Biochemist: The target is a KTSC domain-containing protein from an unclassified Mesorhizobium, possibly just one domain of it, and the binder is a nanobody.

Target: MPSTSIEKTKYDPTSRILSVWFVASGKRYDFEEVPPETYAALRSAFVKGRYFNDHIRNHFRYRQVPD

Starting nanobody: QVQLVESGGGVVQPGRSLRLSCAASGSTDYIASMGWYRQAPGKQRELVASIDILDLSTNYADSVKGRFTISRDNSKNTMYLQMNSLKPEDTAVYYCYAKAFPSGRRSRGAKYPYWGQGTQVTVSS

The two are predicted to dock like this:
């Protein structure tokens, strides 16, 4: 049963960077060029991991943020 | 640019174990997934195992489930394939691969494959 458990998110509308902290890895990833409406939809999604997988994971470049 | 170097191949008897290593260097912050493919003589390269870097979910070929385990050491940018209960049909060149975003220009979500040089695994009595 694949699922993506999100611990926390942060969004900067000026830079359009969405930061996501994942429960499994304990790591932060920054997603680039994320529209504000995509962040709003993620916040309001009933199952956030599903929305993330369907609309974010394969649509925006991301990188692991070094500790 | 991601560079991948495999090690750990060799010749072993059926039923024994081997552990393959894949060291990644370069733009490793942009790696999205890693895995192992293998190619036996006269056959096409086939997926053996993969791991998603975000959620650590894994995928295995049916022929290796329960015998092989993929894992990753974040601190060393190294991926491993533990191969237990080896069989002659596991004989192949094993390739590490990664899918990663280009580091310079924004890719708009495009990921590119990167391959290692391969390491030979031979299972025979």
């Amino acid at each position: 049963m694949p699922s993506t458990s999100i611990e926390k998110t942060k969004y900067d509308p000026t830079s359009r960077i969405l930061s996501v902290w994942f429960v499994a890895s304990g790591k932060r990833y920054d997603f680039e060029e994320v529209p504000p409406e995509t962040y709003a939809a993620l916040r309001s999604a009933f199952v956030k991991g599903r929305y993330f997988n369907d609309h974010i994971r394969n649509h925006f470049r991301y990188r692991q943020v070094p500790d | 640019q991601v560079q991948l170097v495999e090690s750990g191949g060799g010749v072993v008897q059926p039923g024994r174990s081997l552990r393959l290593s894949c060291a990644a260097s370069g733009s490793t912050d942009y790696i999205a997934s890693m895995g192992w493919y293998r190619q036996a003589p006269g056959k096409q390269r086939e997926l053996v195992a993969s791991i998603d870097i975000l959620d650590l979910s894994t995928n295995y070929a049916d022929s290796v489930k329960g015998r092989f385990t993929i894992s990753r050491d974040n601190s060393k940018n190294t991926m491993y394939l533990q191969m237990n209960s080896l069989k002659p049909e596991d004989t192949a060149v094993y390739y590490c691969y990664a899918k990663a975003f280009p580091s310079g220009r924004r890719s708009r979500g495009a990921k590119y494959p990167y391959w290692g040089q391969g390491t030979q695994v031979t299972v025979s009595s």

How does it sit?

Structural biologist: Every structure and outcome here is computed, with no experiment behind it. Numbering is sequential along each chain, not an antibody scheme.

In CDR1, D29 forms a salt bridge with target R63 and a backbone hydrogen bond with Q64. Binder Y30 lies against target R61 and R63, and A32 against Y62. In CDR2, L54 nestles among target F22, Y29, F52, R57 and Y62, while binder D52 and D55 both pair with R57. CDR3 rests F101 against target R61 and Y62, and reaches E33 and N58.

Biochemist: Each step mutates the template, meaning the best nanobody so far. What does R106K do in CDR3?

Structural biologist: Predicted affinity is essentially unchanged, so the template stays. The arginine forms a salt bridge with target E33, whereas lysine finds no lasting partner. Binder R105 also loses its backbone hydrogen bond to target R61. Both contacts appear dispensable.

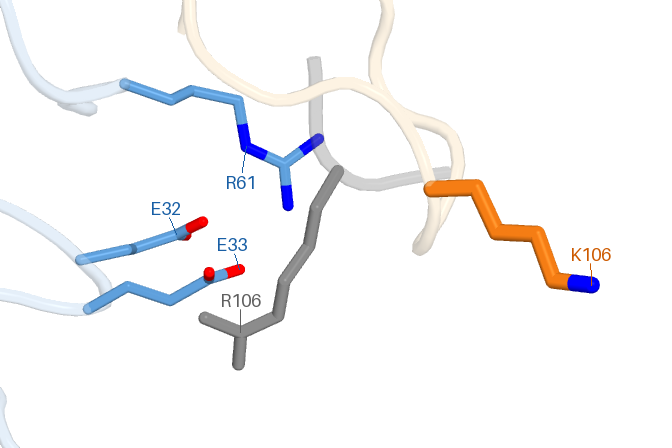
R106K near target E32, E33 and R61, with the old side chain gray, the new one orange and target residues blue. Dashes in these pictures mark polar contacts in a single prediction; some don't hold up in repeat predictions, and the text doesn't count them.

Biochemist: And S103E, in the same loop?

Structural biologist: It comes out level in the prediction and is not kept. Like serine, glutamate only grazes target R61, making no salt bridge. Binder Y30 gains a hydrogen bond to target E32, while R105 and R106 lose contacts with target R61 and E33.

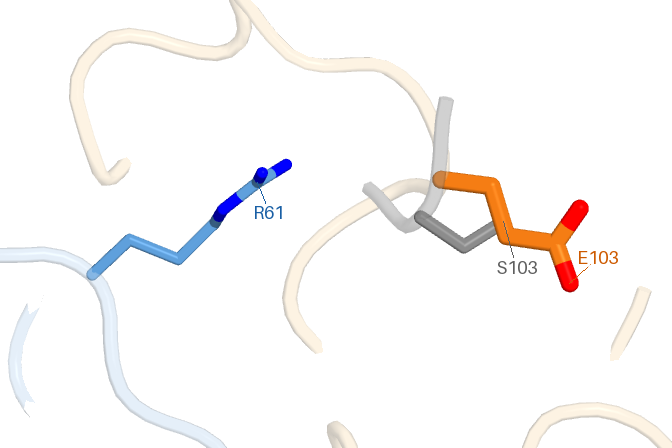
S103E beside target R61.

Biochemist: What about D55L+F101I?

Structural biologist: Computed binding goes down, and the pair is dropped. The model cannot place this variant reliably. Leucine cannot reproduce D55's hydrogen bond to target T4 or its salt bridge with R57, and isoleucine lacks the ring that meets target R61 and Y62. Either loss could be responsible.

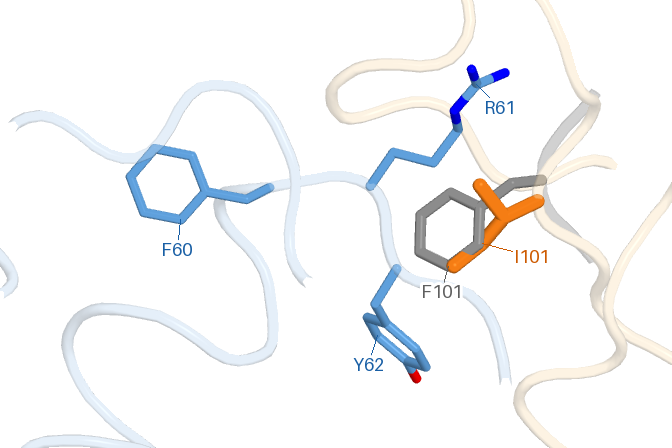
F101I with target F60, R61 and Y62, the variant overlaid on the template's pose.

Biochemist: How does D29Q fare in CDR1?

Structural biologist: It comes out ahead in the prediction and becomes the template. Glutamine gives up the salt bridge and lies against target R63, keeping the backbone bond to Q64. Binder I53 now packs against target Y29, and S103 gains a backbone bond to target R61. Perhaps a longer, neutral side chain lets the loops settle better.

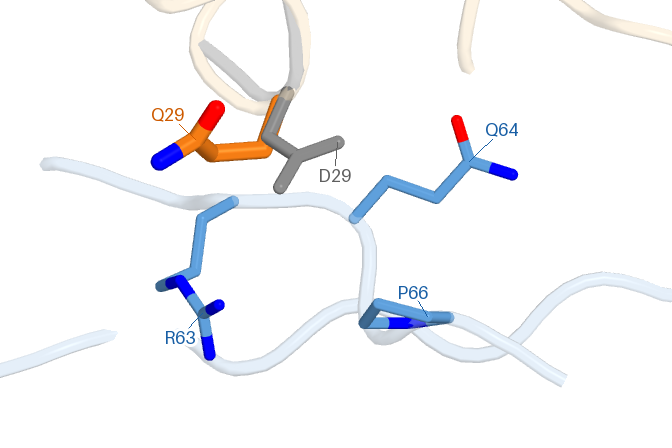
D29Q with target R63, Q64 and P66.

Biochemist: What happens with L56D in CDR2?

Structural biologist: Predicted affinity decreases, so leucine stays. It rests against target S25, while aspartate holds no consistent contact, and binder I53 loses its packing against target Y29. A short, charged group probably prefers water to this surface.

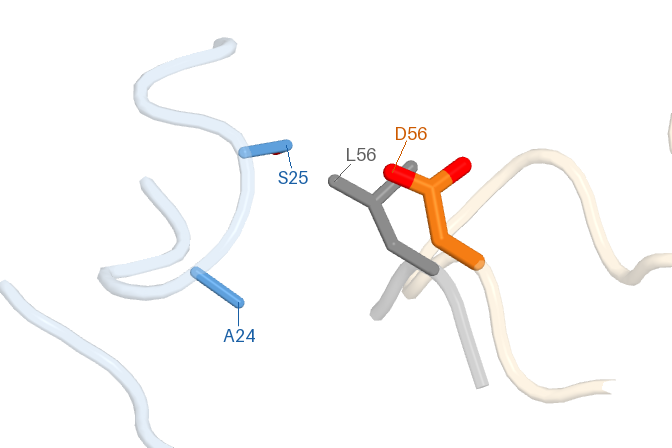
L56D beside target A24 and S25.

Biochemist: And R108H in CDR3?

Structural biologist: It is predicted to be tolerated, without a gain worth keeping. In the template, arginine touches target F60 and forms a salt bridge with E33. Histidine only brushes target H59, and S103's backbone bond goes. Again, pairing with target E33 looks optional.

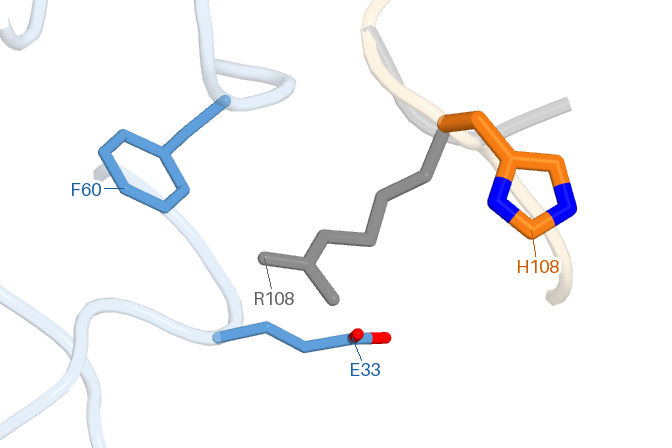
R108H near target E33 and F60.

Biochemist: What does D55Y do?

Structural biologist: The variant is less likely to bind, by the model, and is set aside. Tyrosine packs against target F22 and R57 and hydrogen-bonds to N53, but the T4 bond and R57 salt bridge disappear. So do binder I53's packing and S103's backbone bond. The ring's contacts apparently cannot replace a small acid beside that arginine.

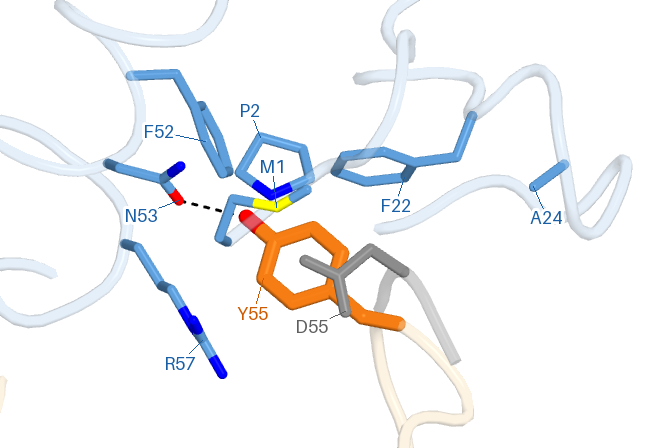
D55Y with nearby target residues, including F22, F52, N53 and R57.

Biochemist: How about G109H?

Structural biologist: Computed binding holds steady, as does the template. Glycine only skims target F60 and R61, and histidine has no regular partner. Binder D55 gains packing against target T4 while S103 loses its backbone bond. This position seems peripheral.

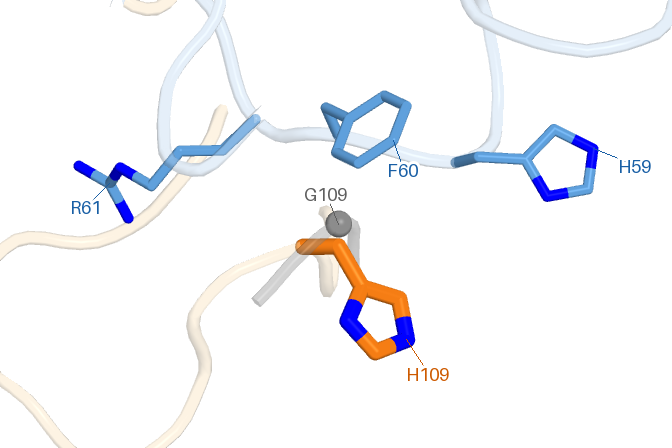
G109H near target H59, F60 and R61.

Biochemist: And A32F in CDR1?

Structural biologist: It is predicted to be severely damaging, so alanine remains. Its methyl group sits against target Y62, and with phenylalanine the model finds no convincing arrangement of the complex. There is probably no room for a ring.

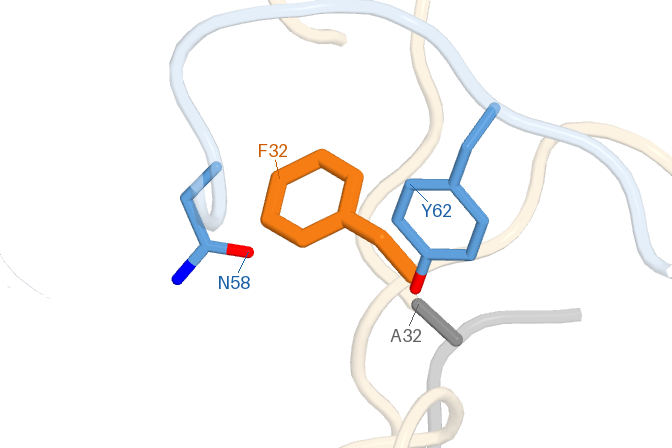
A32F with target N58 and Y62.

Biochemist: What comes of I53V in CDR2?

Structural biologist: Predicted affinity increases sharply, giving a new template. Valine keeps both the backbone hydrogen bond and the packing with target Y29. Binder D55 gains packing against target T4, and framework N74 reaches target K27. Removing one carbon may let the loop seat better, though the contacts hardly explain so large a gain.

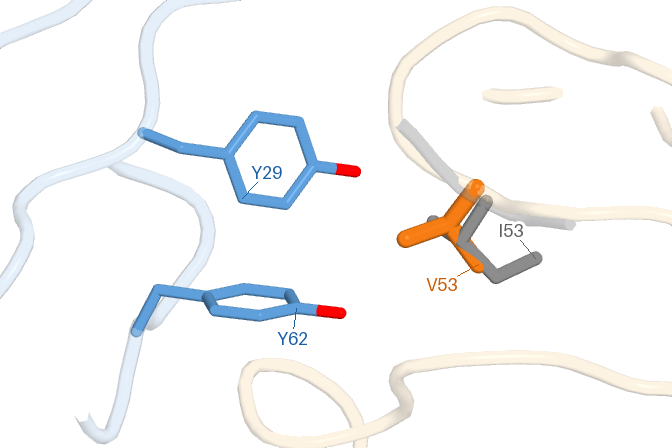
I53V with target Y29 and Y62.

Biochemist: And V53A+F101W?

Structural biologist: Computed binding goes up, and both mutations are carried forward. Alanine keeps the backbone bond to target Y29 but loses the packing, and binder N74 leaves target K27. Tryptophan's broader ring retains target R61 and Y62 and adds F60. That extra coverage may help, but neither mutation can be credited alone.

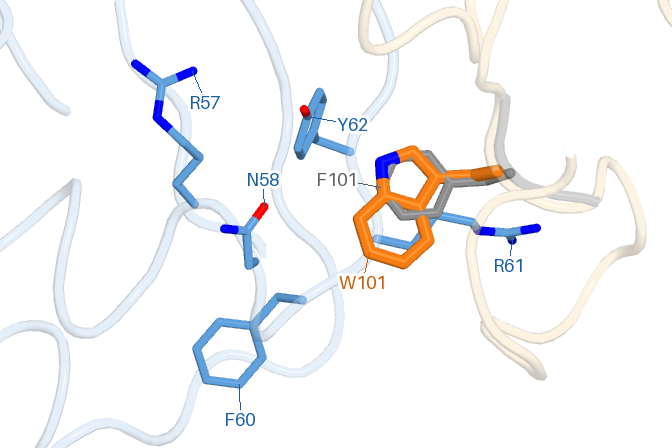
F101W with target R57, N58, F60, R61 and Y62.

Biochemist: What does W101V do to that template?

Structural biologist: It comes out far behind in the prediction, so tryptophan stays. Valine makes no sustained contact where the ring covers target F60, R61 and Y62. Binder A32 also loses target Y62, and P102 its backbone bond to R61. A large aromatic here seems to support its neighbours too.

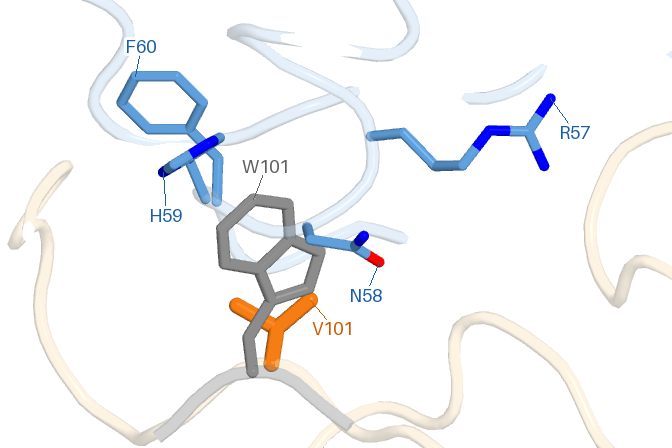
W101V near target R57, N58, H59 and F60, with the template overlaid on the variant's pose.

Biochemist: How does S107F fare?

Structural biologist: Predicted affinity hardly moves, and serine is retained. Both side chains lie against target R61, but phenylalanine cannot make serine's hydrogen bond to E33. Neither that bond nor added bulk appears decisive.

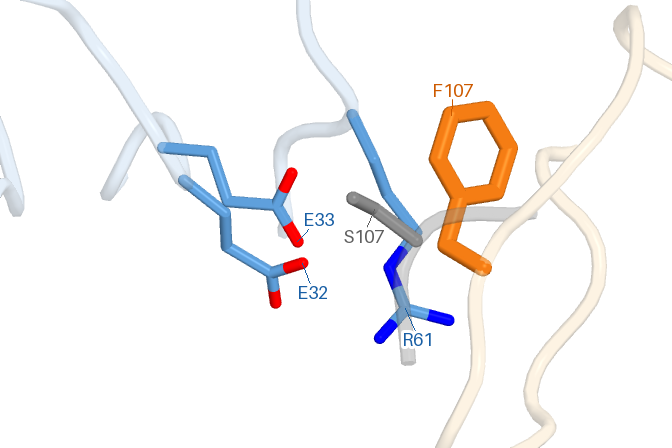
S107F with target E32, E33 and R61.

Biochemist: And G104A?

Structural biologist: It is about as likely to bind, by the model, and is not adopted. The backbone hydrogen bond to target R61 survives, although binder S107 stops packing against that arginine. The loop apparently accommodates a methyl group here.

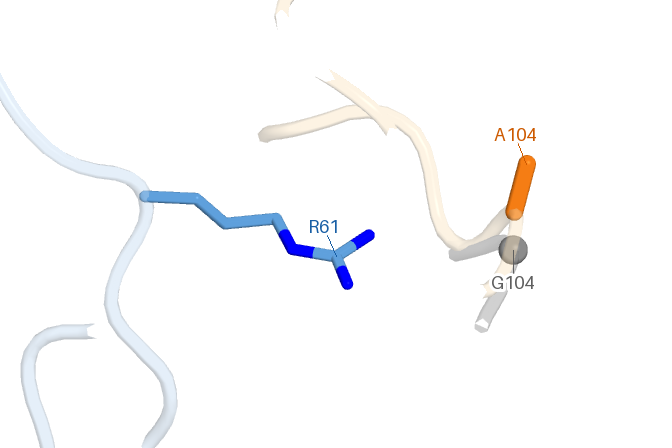
G104A beside target R61.

Biochemist: What about L56P?

Structural biologist: Computed binding goes down steeply, leaving the template as it is. Leucine's contact with target S25 gives way to a faint touch on A24, and binder L54 loses the backbone bond it makes to S25 in the template. Binder S107 does gain contact with target E32. As with aspartate, leucine's packing is lost, and proline's rigid backbone may also distort CDR2.

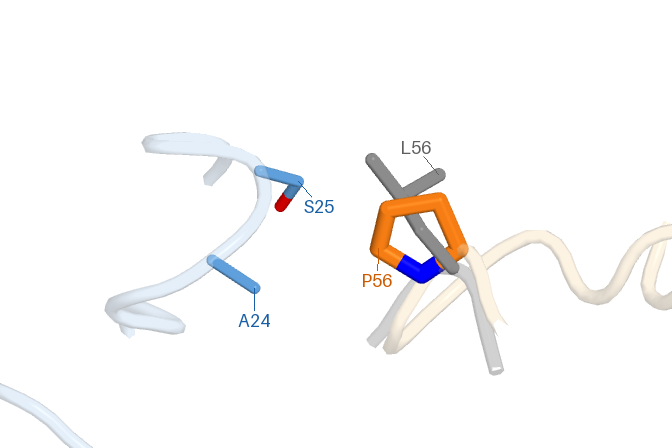
L56P beside target A24 and S25.

Biochemist: What happens with Y30G?

Structural biologist: The prediction puts it far behind, and it is discarded. Glycine has nothing to lay against target R61 and R63. Binder Q29 loses its packing against R63, and P102 and G104 lose their backbone bonds to R61, although L54 gains target F31. The tyrosine may hold those arginines where both loops can meet them.

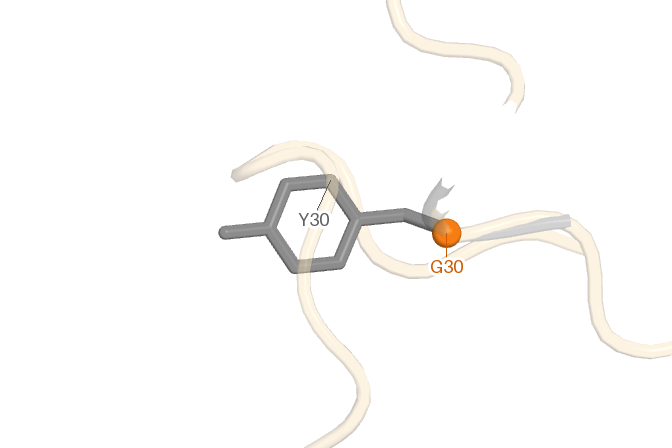
Y30G, with the template overlaid on the variant's pose and no target residue close enough to draw.

Biochemist: And Q29D+I31N?

Structural biologist: Together they are predicted to be very damaging, and neither is kept. No dependable placement emerges. In the template, Q29 meets target R63 and Q64, while I31 only grazes target Y62. The starting design docks with D29, so I suspect asparagine disturbs CDR1's shape, but this step cannot separate the two.

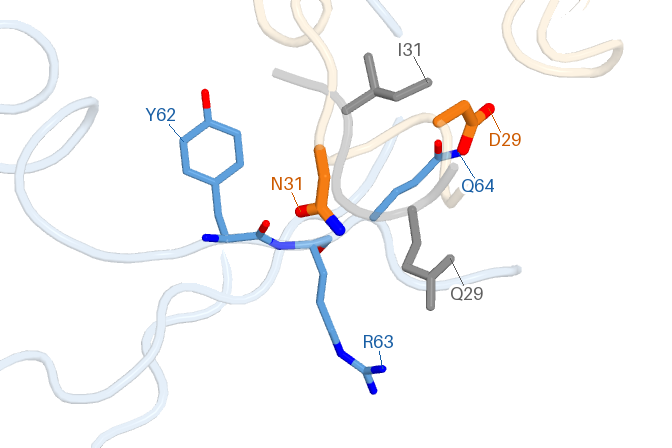
Q29D+I31N near target Y62, R63 and Q64, the variant overlaid on the template's pose.

Biochemist: How does Y30I do?

Structural biologist: Predicted affinity decreases greatly, so tyrosine stays. The binder shifts, and isoleucine only brushes target R63. Binder Q29 loses its packing there, while G104's backbone bond and S107's packing with target R61 both go. Taken with glycine, this suggests the arginines need a flat aromatic face, which a branched hydrophobic group cannot supply.

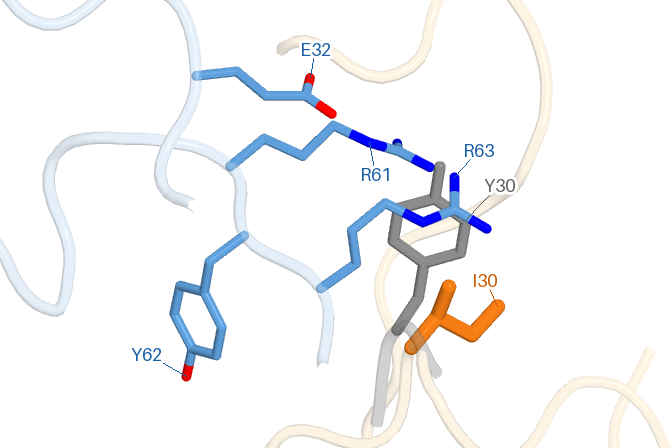
Y30I with target E32, R61, Y62 and R63.

Biochemist: And D52N?

Structural biologist: It is much less likely to bind, by the model, and is rejected. Asparagine still hydrogen-bonds to target R57, but the salt bridge is gone. Since the two side chains are nearly the same shape, the negative charge is probably what matters.

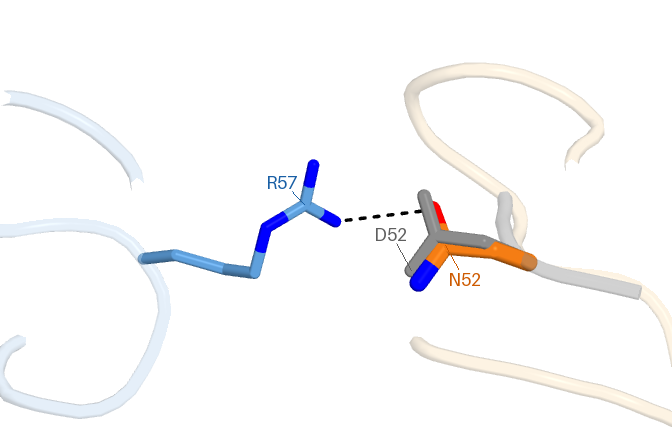
D52N beside target R57.

Biochemist: Which design is best overall?

Structural biologist: The one carrying D29Q+I53A+F101W. It comes out far ahead of the start in the prediction, with a confidently modelled interface.

Final nanobody: QVQLVESGGGVVQPGRSLRLSCAASGSTQYIASMGWYRQAPGKQRELVASIDALDLSTNYADSVKGRFTISRDNSKNTMYLQMNSLKPEDTAVYYCYAKAWPSGRRSRGAKYPYWGQGTQVTVSS

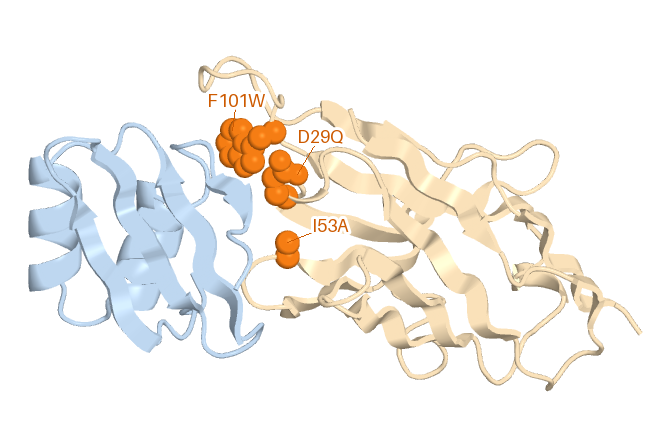
The whole final complex, with the target pale blue, the binder pale orange and side chains that differ from the start as orange spheres.

Biochemist: So what does this target want from a binder?

Structural biologist: The predictions favor aromatic cover for the target's F60 to R63 stretch: tyrosine at binder position 30 and a large ring at 101. Beside them, they favor a small residue at 32 against target Y62, and glutamine over aspartate at 29.

In CDR2, they favor aspartates at 52 and 55 facing target R57, leucine at 56 against target S25, and something smaller than isoleucine at 53, with its backbone bonded to target Y29. Binder L54 fills the largely aromatic patch, though no step tests it. The mutations sampled at binder 103, 104 and 106 to 109 make little predicted difference, even when contacts with target E33 are lost.

By the model, the things to avoid are removing the rings at binder 30 or 101, adding bulk at 32, neutralizing the acids facing target R57, and placing aspartate or proline at 56.